A helical minibinder against a general stress protein from Myxococcota

A tryptophan is the most distinctive residue of the site considered here, on a general stress protein from Myxococcota. It lies in a helical stretch among alanines, prolines and a lysine, while neighbouring strands and loops offer a mixture of charged and nonpolar side chains. All structures and binding effects described below are computed, and would have to be confirmed by experiment.

The target sequence, which may be one domain of the protein, is: MTDERISENRARFTDILDSFDDAMLVTRDRGGAPRARPMHIAKRTVDGDLWFATSDESGKMSELEQDPRAAVTLQSKDAFVSITGRGQVVRDRSAIEEIWSPAMKAWFPEGKDDPNLTVLRFRAERGEYWDMRGMNKISYVYEAAKAIAKGERIESEREHHGELSL

The starting binder, of 76 residues, is: MDKKKNMRRVAEELAADLSPEDKAKVQKLLAKHLAEVDRIEAEQPDLDADGWHVVIASMMKEIQELVEKLKAEAAQ

Folding the sequences together gives this model.
């Protein structure tokens, strides 16, 4: 019963995410307060993970190592997305090579070995979106790709927004 | 670090195998972006590294996409 609706919500969520190049990453500082900054999305996966190549001048790396709880928000004139999950500093060379593009040398001039290069993986656990591209409707997404059908499903009601457990 | 110097160098590297005509198209887009960097530096002198990263990444993505388009057209 819910497999078709979960697939539709996931496809819509993915479609909305593909329209964004940038996001706000929200972390928690040492005192537990939320902090946010803009991040360029280097890669997105069908599982809802977002990958960022960034430098750590704002302390986000140490914040995520201390508390991995994070959020990502994306906003345009026509859509809003809120994703909760966990952030992880990635030091695996193969992950760096997978997300790397030649244009990135413009801000990481030493390439894949640039000492300022930090790779962050945001693993999405739950997402919501409000999609007004179609006739001012808000769509509802509530199922995660990684979720097992049991206990991680969220029953939807007829609402104008979407939630997704990712 | 000199953002504009790095942007020029990388754009030239990305476009290295293009015809002179197609290199000129890349240079025109690059010049537009370099002017925008100047405007941002003047209007937002306190923009931090995360903000600059997003700005430059967006600009260089457009450059890379133009180069890829031109290479595909040349191969036809």

In the starting model, Asn6, Val10 and Leu14 of the binder's first helix lie along the target stretch from Pro102 to Ala106. The third helix surrounds target Trp107 with His53, Ile56, Ala57 and Met60, and forms salt bridges from Asp50 to target Lys60 and from Lys61 to target Asp21. Each step alters the best design so far, the incumbent, and is compared with it.

Under the first variant, Arg9Lys with Asp22Glu, interaction with the target is predicted to be essentially unaffected. Binder Arg9, in the first helix, sits near the similarly charged target Lys105, whereas its replacement makes no lasting contact. Binder position 22, in the second helix, engages the target in neither form. Both changes conserve charge, and neither is kept.

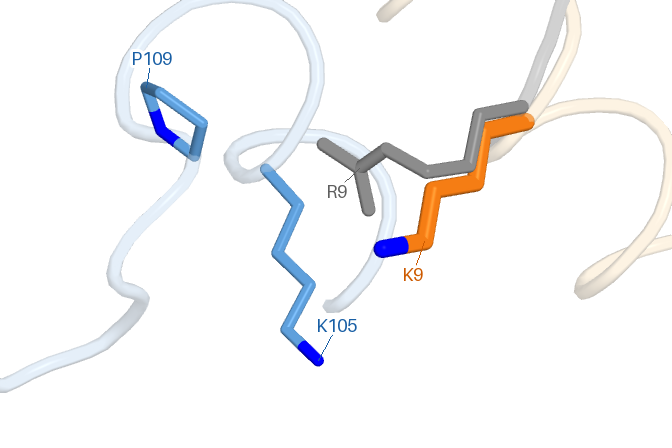
Arg9Lys is shown with target Lys105 and Pro109, the old side chain in gray, the new in orange and the target residues in blue. The close-ups each come from a single predicted structure, whose polar contacts are dashed; the text follows the consensus of the predictions, so the two can differ.

For binding to the target, Val55Thr is predicted to be beneficial, and it enters the incumbent. Neither residue at this third-helix position holds a contact with the target, so the effect is presumably indirect. Nearby, binder Trp52 comes to rest against target Trp107, and binder His53 against target Phe108. In exchange, His53 gives up hydrogen bonds to target Trp107 and the backbone of target Ala53, and binder Ala57 parts from Trp107.

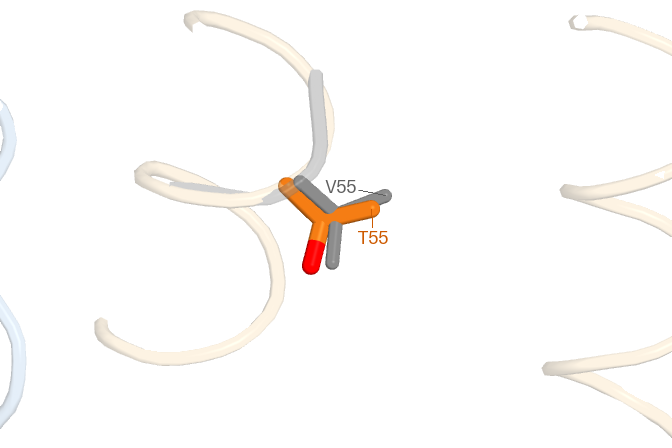
Val55Thr is shown, with no target residue near enough to draw.

Leu14Glu is expected to render the binder less potent, and is discarded. In the first helix, Leu14 covers target Pro102 and Ala103, while glutamate only grazes Ala103. A carboxylate is costly to strip of water, and these nonpolar side chains probably offer little in return. Binder Asn6 and His53 gain contacts, but binder Trp52 loses target Trp107.

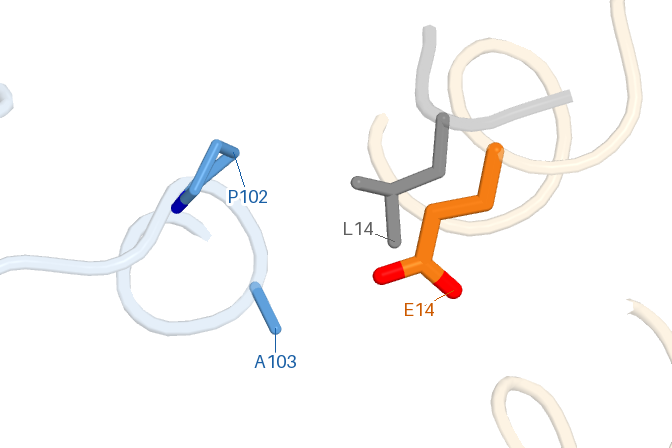
Leu14Glu is shown with target Pro102 and Ala103.

Set against the incumbent, the Asp50Tyr variant is judged worse in predicted binding. Asp50, in the third helix, lies against target Arg37, hydrogen-bonds to target Ser58 and pairs with target Lys60. Tyrosine spreads over target Arg37, Pro38 and Met39 but forms neither polar link, and binder Val10 and Ala49 also lose contacts. The added surface apparently cannot replace a well-placed charge, and aspartate stays.

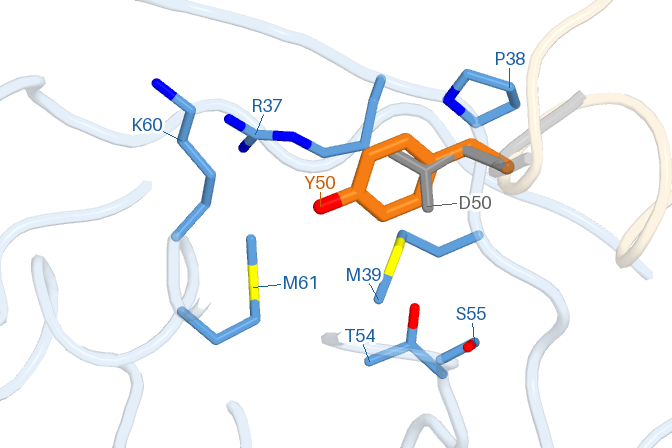
Asp50Tyr is shown with target residues including Arg37, Pro38, Met39 and Lys60.

With Ala49Arg and Val54Asn, both in the third helix, modelled binding suffers. Where alanine simply touches target Glu57, arginine forms a salt bridge to it and reaches target Ser55 and Asn116. Val54 nestles among target Asp22, Pro38, Met39 and His40; asparagine keeps the Met39 contact and hydrogen-bonds to the backbone of Pro38 and His40. Meanwhile, binder Asp50 trades target Arg37 and Ser58 for Ser55, and binder Trp52 leaves target Trp107. The new polar links may not repay the disturbed packing, but neither change can be blamed alone. Both are dropped.

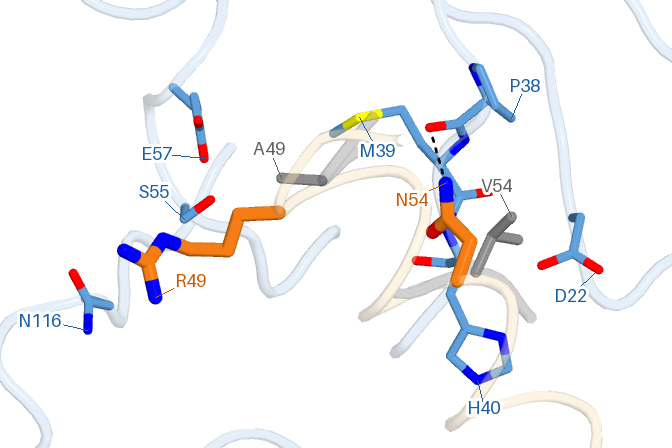
Ala49Arg and Val54Asn are shown with target residues including Pro38, Met39, His40 and Glu57.

Asn6Glu appears detrimental to predicted binding and is not retained. This first-helix position keeps its contact with target Ala106 and adds target Pro109, so lost contact does not explain the result. One possibility is that a negative charge is poorly accommodated beside these nonpolar residues.

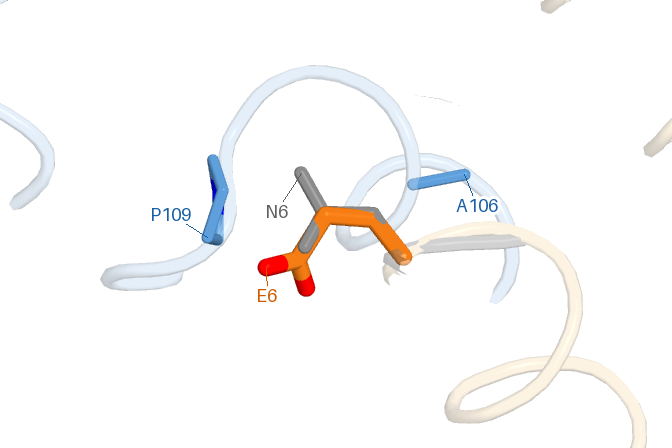
Asn6Glu is shown with target Ala106 and Pro109.

Under the variant combining Glu13Val and Val54Ala, interaction is predicted to be strongly disfavoured. In the incumbent, Glu13 of the first helix forms a salt bridge with target Lys105, and Val54 fills the patch around target Met39. The variant cannot be placed reliably on the target, so its contacts are unknown. Losing the charge, the nonpolar bulk or both could be responsible, and the incumbent stands.

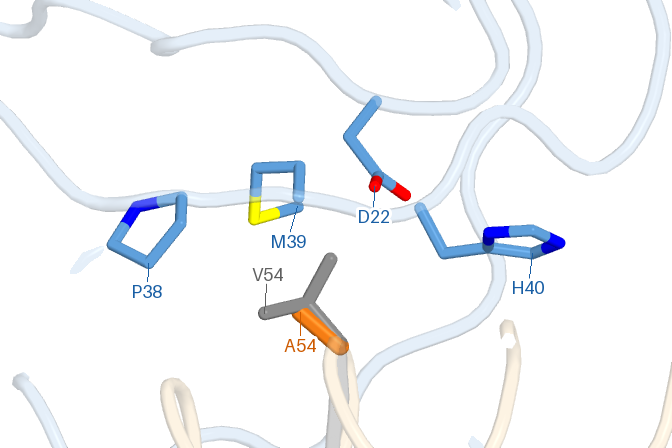
Val54Ala is overlaid on the earlier design's pose, with target Asp22, Pro38, Met39 and His40.

For binding to the target, Met1Phe with Ser58Asn is computed to be beneficial, and both changes are carried forward. In the binder's terminal loop, methionine merely brushes target Pro109, whereas phenylalanine settles against both Pro109 and Trp107, rings well suited to an aromatic partner. In the third helix, asparagine hydrogen-bonds to target Asp22 and His40, where the shorter serine had no stable partner. Binder Asn6 also gains contact with Pro109. Either change could account for the improvement.

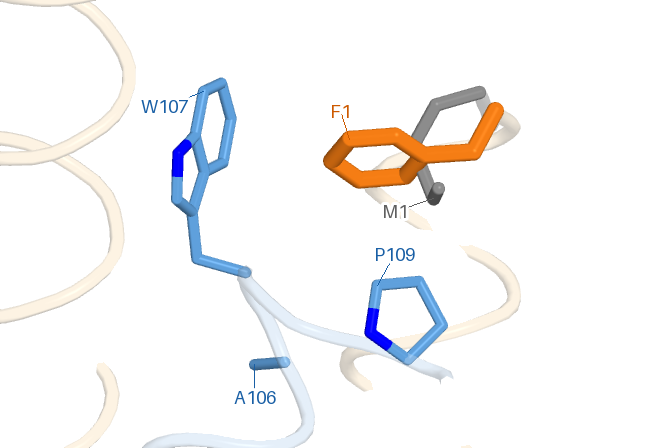
Met1Phe is shown with target Ala106, Trp107 and Pro109.

Glu13Asp and Met60Lys together render the binder far less potent in the prediction, and are rejected. No dependable arrangement of the complex emerges. Aspartate keeps the charge that pairs with target Lys105 but has less reach, while lysine puts a charge where the third helix's methionine lay against target Ala106. Either could be damaging, and this step does not separate them.

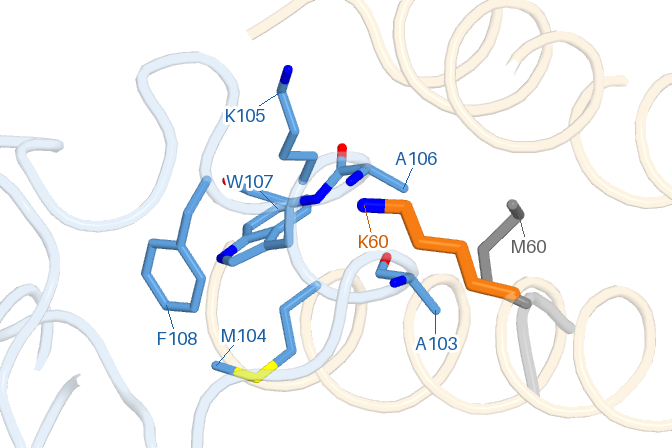
Met60Lys is overlaid on the earlier design's pose, with target residues Ala103 to Phe108.

Compared with the incumbent, the variant bearing Glu13Gln and Ala49Trp is judged worse in computed binding. Neutral glutamine reduces the salt bridge with target Lys105 to a glancing contact. Tryptophan extends position 49 from target Glu57 to target Thr54, Ser55, Trp107 and Phe108, but binder His53 loses Phe108 and binder Asn6 loses target Pro109. The missing charge, crowding by the large ring, or both may outweigh the new surface. Neither change is kept.

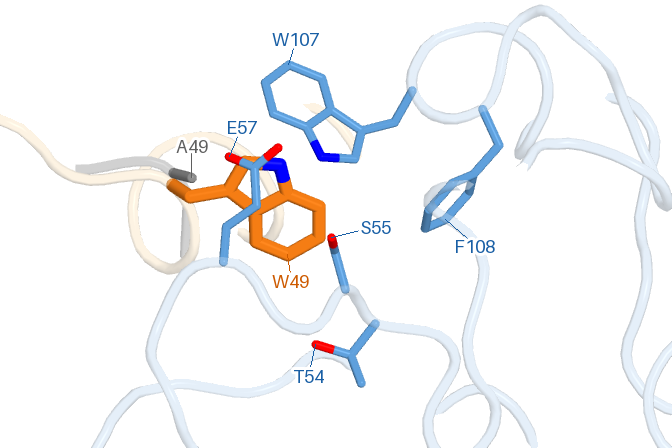
Ala49Trp is shown with target Thr54, Ser55, Glu57, Trp107 and Phe108.

As for Asn6His, predicted binding is essentially unaffected. Histidine meets target Ala106 and Pro109 just as asparagine does, although binder Leu14 slips away from target Ala103. The ring seems tolerated, but the incumbent remains.

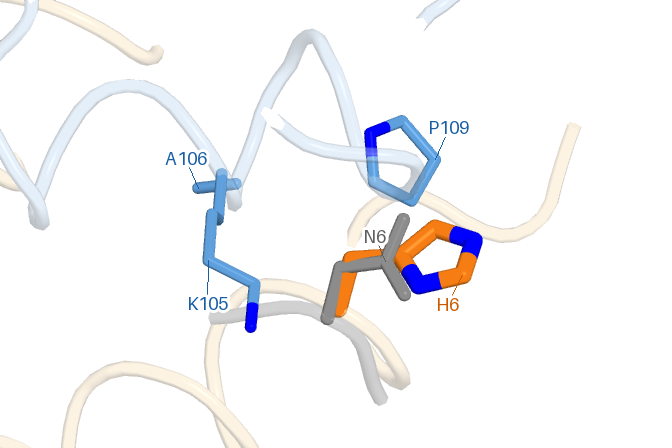
Asn6His is shown with target Lys105, Ala106 and Pro109.

Asn6Tyr with Glu13Lys appears highly detrimental to modelled binding and is set aside. The variant has no trustworthy placement, so only the old contacts offer clues. Lysine would turn the attraction to target Lys105 into repulsion, and tyrosine may be too large for the space beside target Ala106 and Pro109.

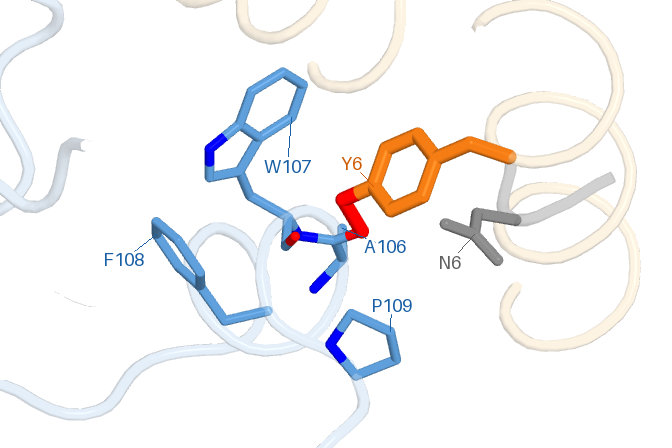
Asn6Tyr is shown with target Ala106, Trp107, Phe108 and Pro109.

Under Asp50Tyr, now made in an incumbent carrying Phe1 and Asn58, interaction is again predicted to be disfavoured. Tyrosine once more exchanges the polar links to target Ser58 and Lys60 for contact with target Pro38 and Met39, and binder Ala49 and Asn6 lose contacts. The repetition strengthens the inference that this position needs its polar partners, and Asp50 is retained.

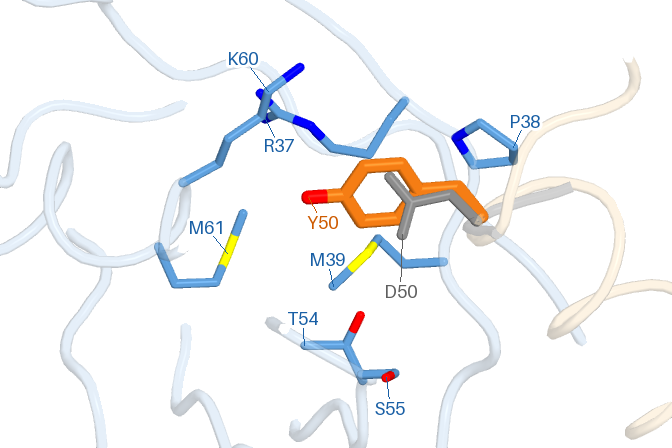
Asp50Tyr is shown among target residues including Arg37, Pro38, Met39 and Lys60.

For binding to the target, Asn6His with Val10Ala is predicted to be beneficial, and the pair joins the incumbent. His6 preserves the contacts with target Ala106 and Pro109, and Ala10, a turn further along the first helix, preserves those of valine with target Lys105 and Ala106. Because Asn6His alone was neutral, the gain points to Val10Ala, at least alongside histidine. The smaller side chain may let the helix sit more comfortably. Binder Arg9 also no longer lies near target Lys105, although removing that proximity brought no gain in the first step.

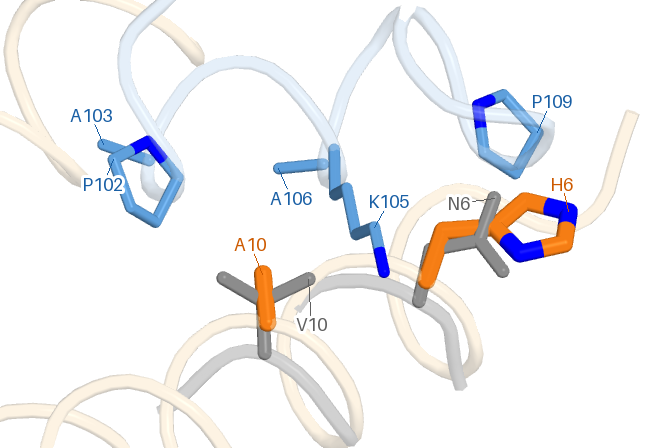
Asn6His and Val10Ala are shown with target Pro102, Ala103, Lys105, Ala106 and Pro109.

Trp52Phe is expected to render the binder less potent, and tryptophan stays. Both rings reach target Trp107 from the third helix, but with phenylalanine, binder Ile56 loses target Ala106 while binder Lys3 gains Trp107. These shifts explain little, though the larger indole may better support the surrounding packing.

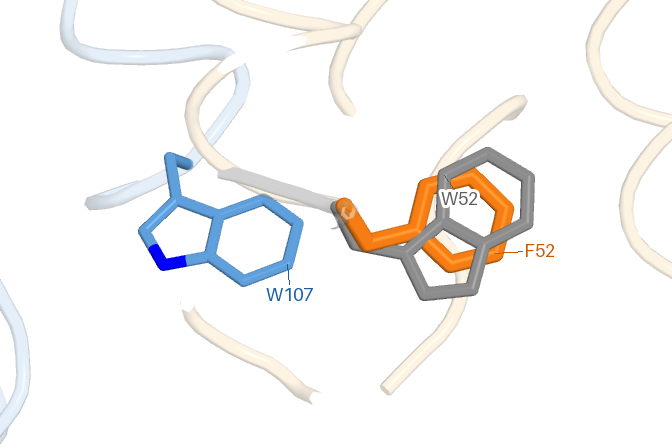
Trp52Phe is shown with target Trp107.

The best design overall carries Met1Phe, Asn6His, Val10Ala, Val55Thr and Ser58Asn. Its predicted binding is far better than that of the starting design, and its interface is modelled with confidence.

Its sequence is: FDKKKHMRRAAEELAADLSPEDKAKVQKLLAKHLAEVDRIEAEQPDLDADGWHVTIANMMKEIQELVEKLKAEAAQ

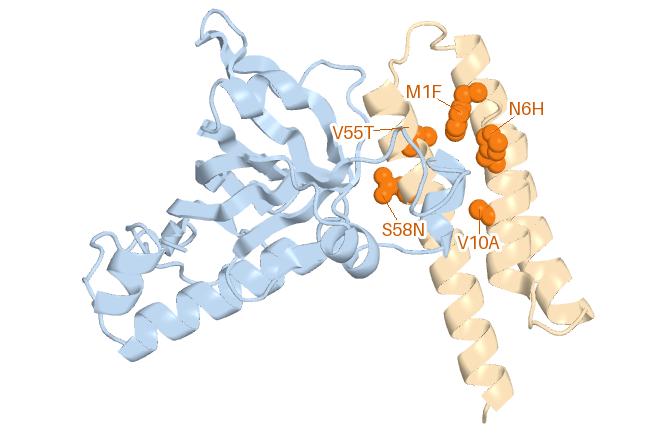
The final complex is shown with the target in pale blue, the binder in pale orange and the side chains that differ from the start as orange spheres.

The predictions favour a binder that covers the target stretch from Pro102 to Pro109 with nonpolar and aromatic side chains. Binder Phe1, Trp52, His53 and Ile56 gather around target Trp107, with tryptophan preferred to phenylalanine at position 52. Binder Leu14 and Met60 cover the neighbouring nonpolar surface, position 10 suits a small residue, and position 6 accepts asparagine or histidine. Binder Val54 supplies compact packing against the target's strands, and threonine is preferred to valine at position 55 despite making no direct contact.

Around this core, the favoured design pairs binder Asp50 with target Ser58 and Lys60, binder Glu13 with target Lys105, and binder Asn58 with target Asp22 and His40. The evidence is firmest for Asp50, since positions 13 and 58 were changed only alongside others; the bridge from binder Lys61 to target Asp21 persists but is untested. The predictions argue against placing charges on the target's alanine and proline surface, and against giving up an established salt bridge for the broader contact of a bulky side chain.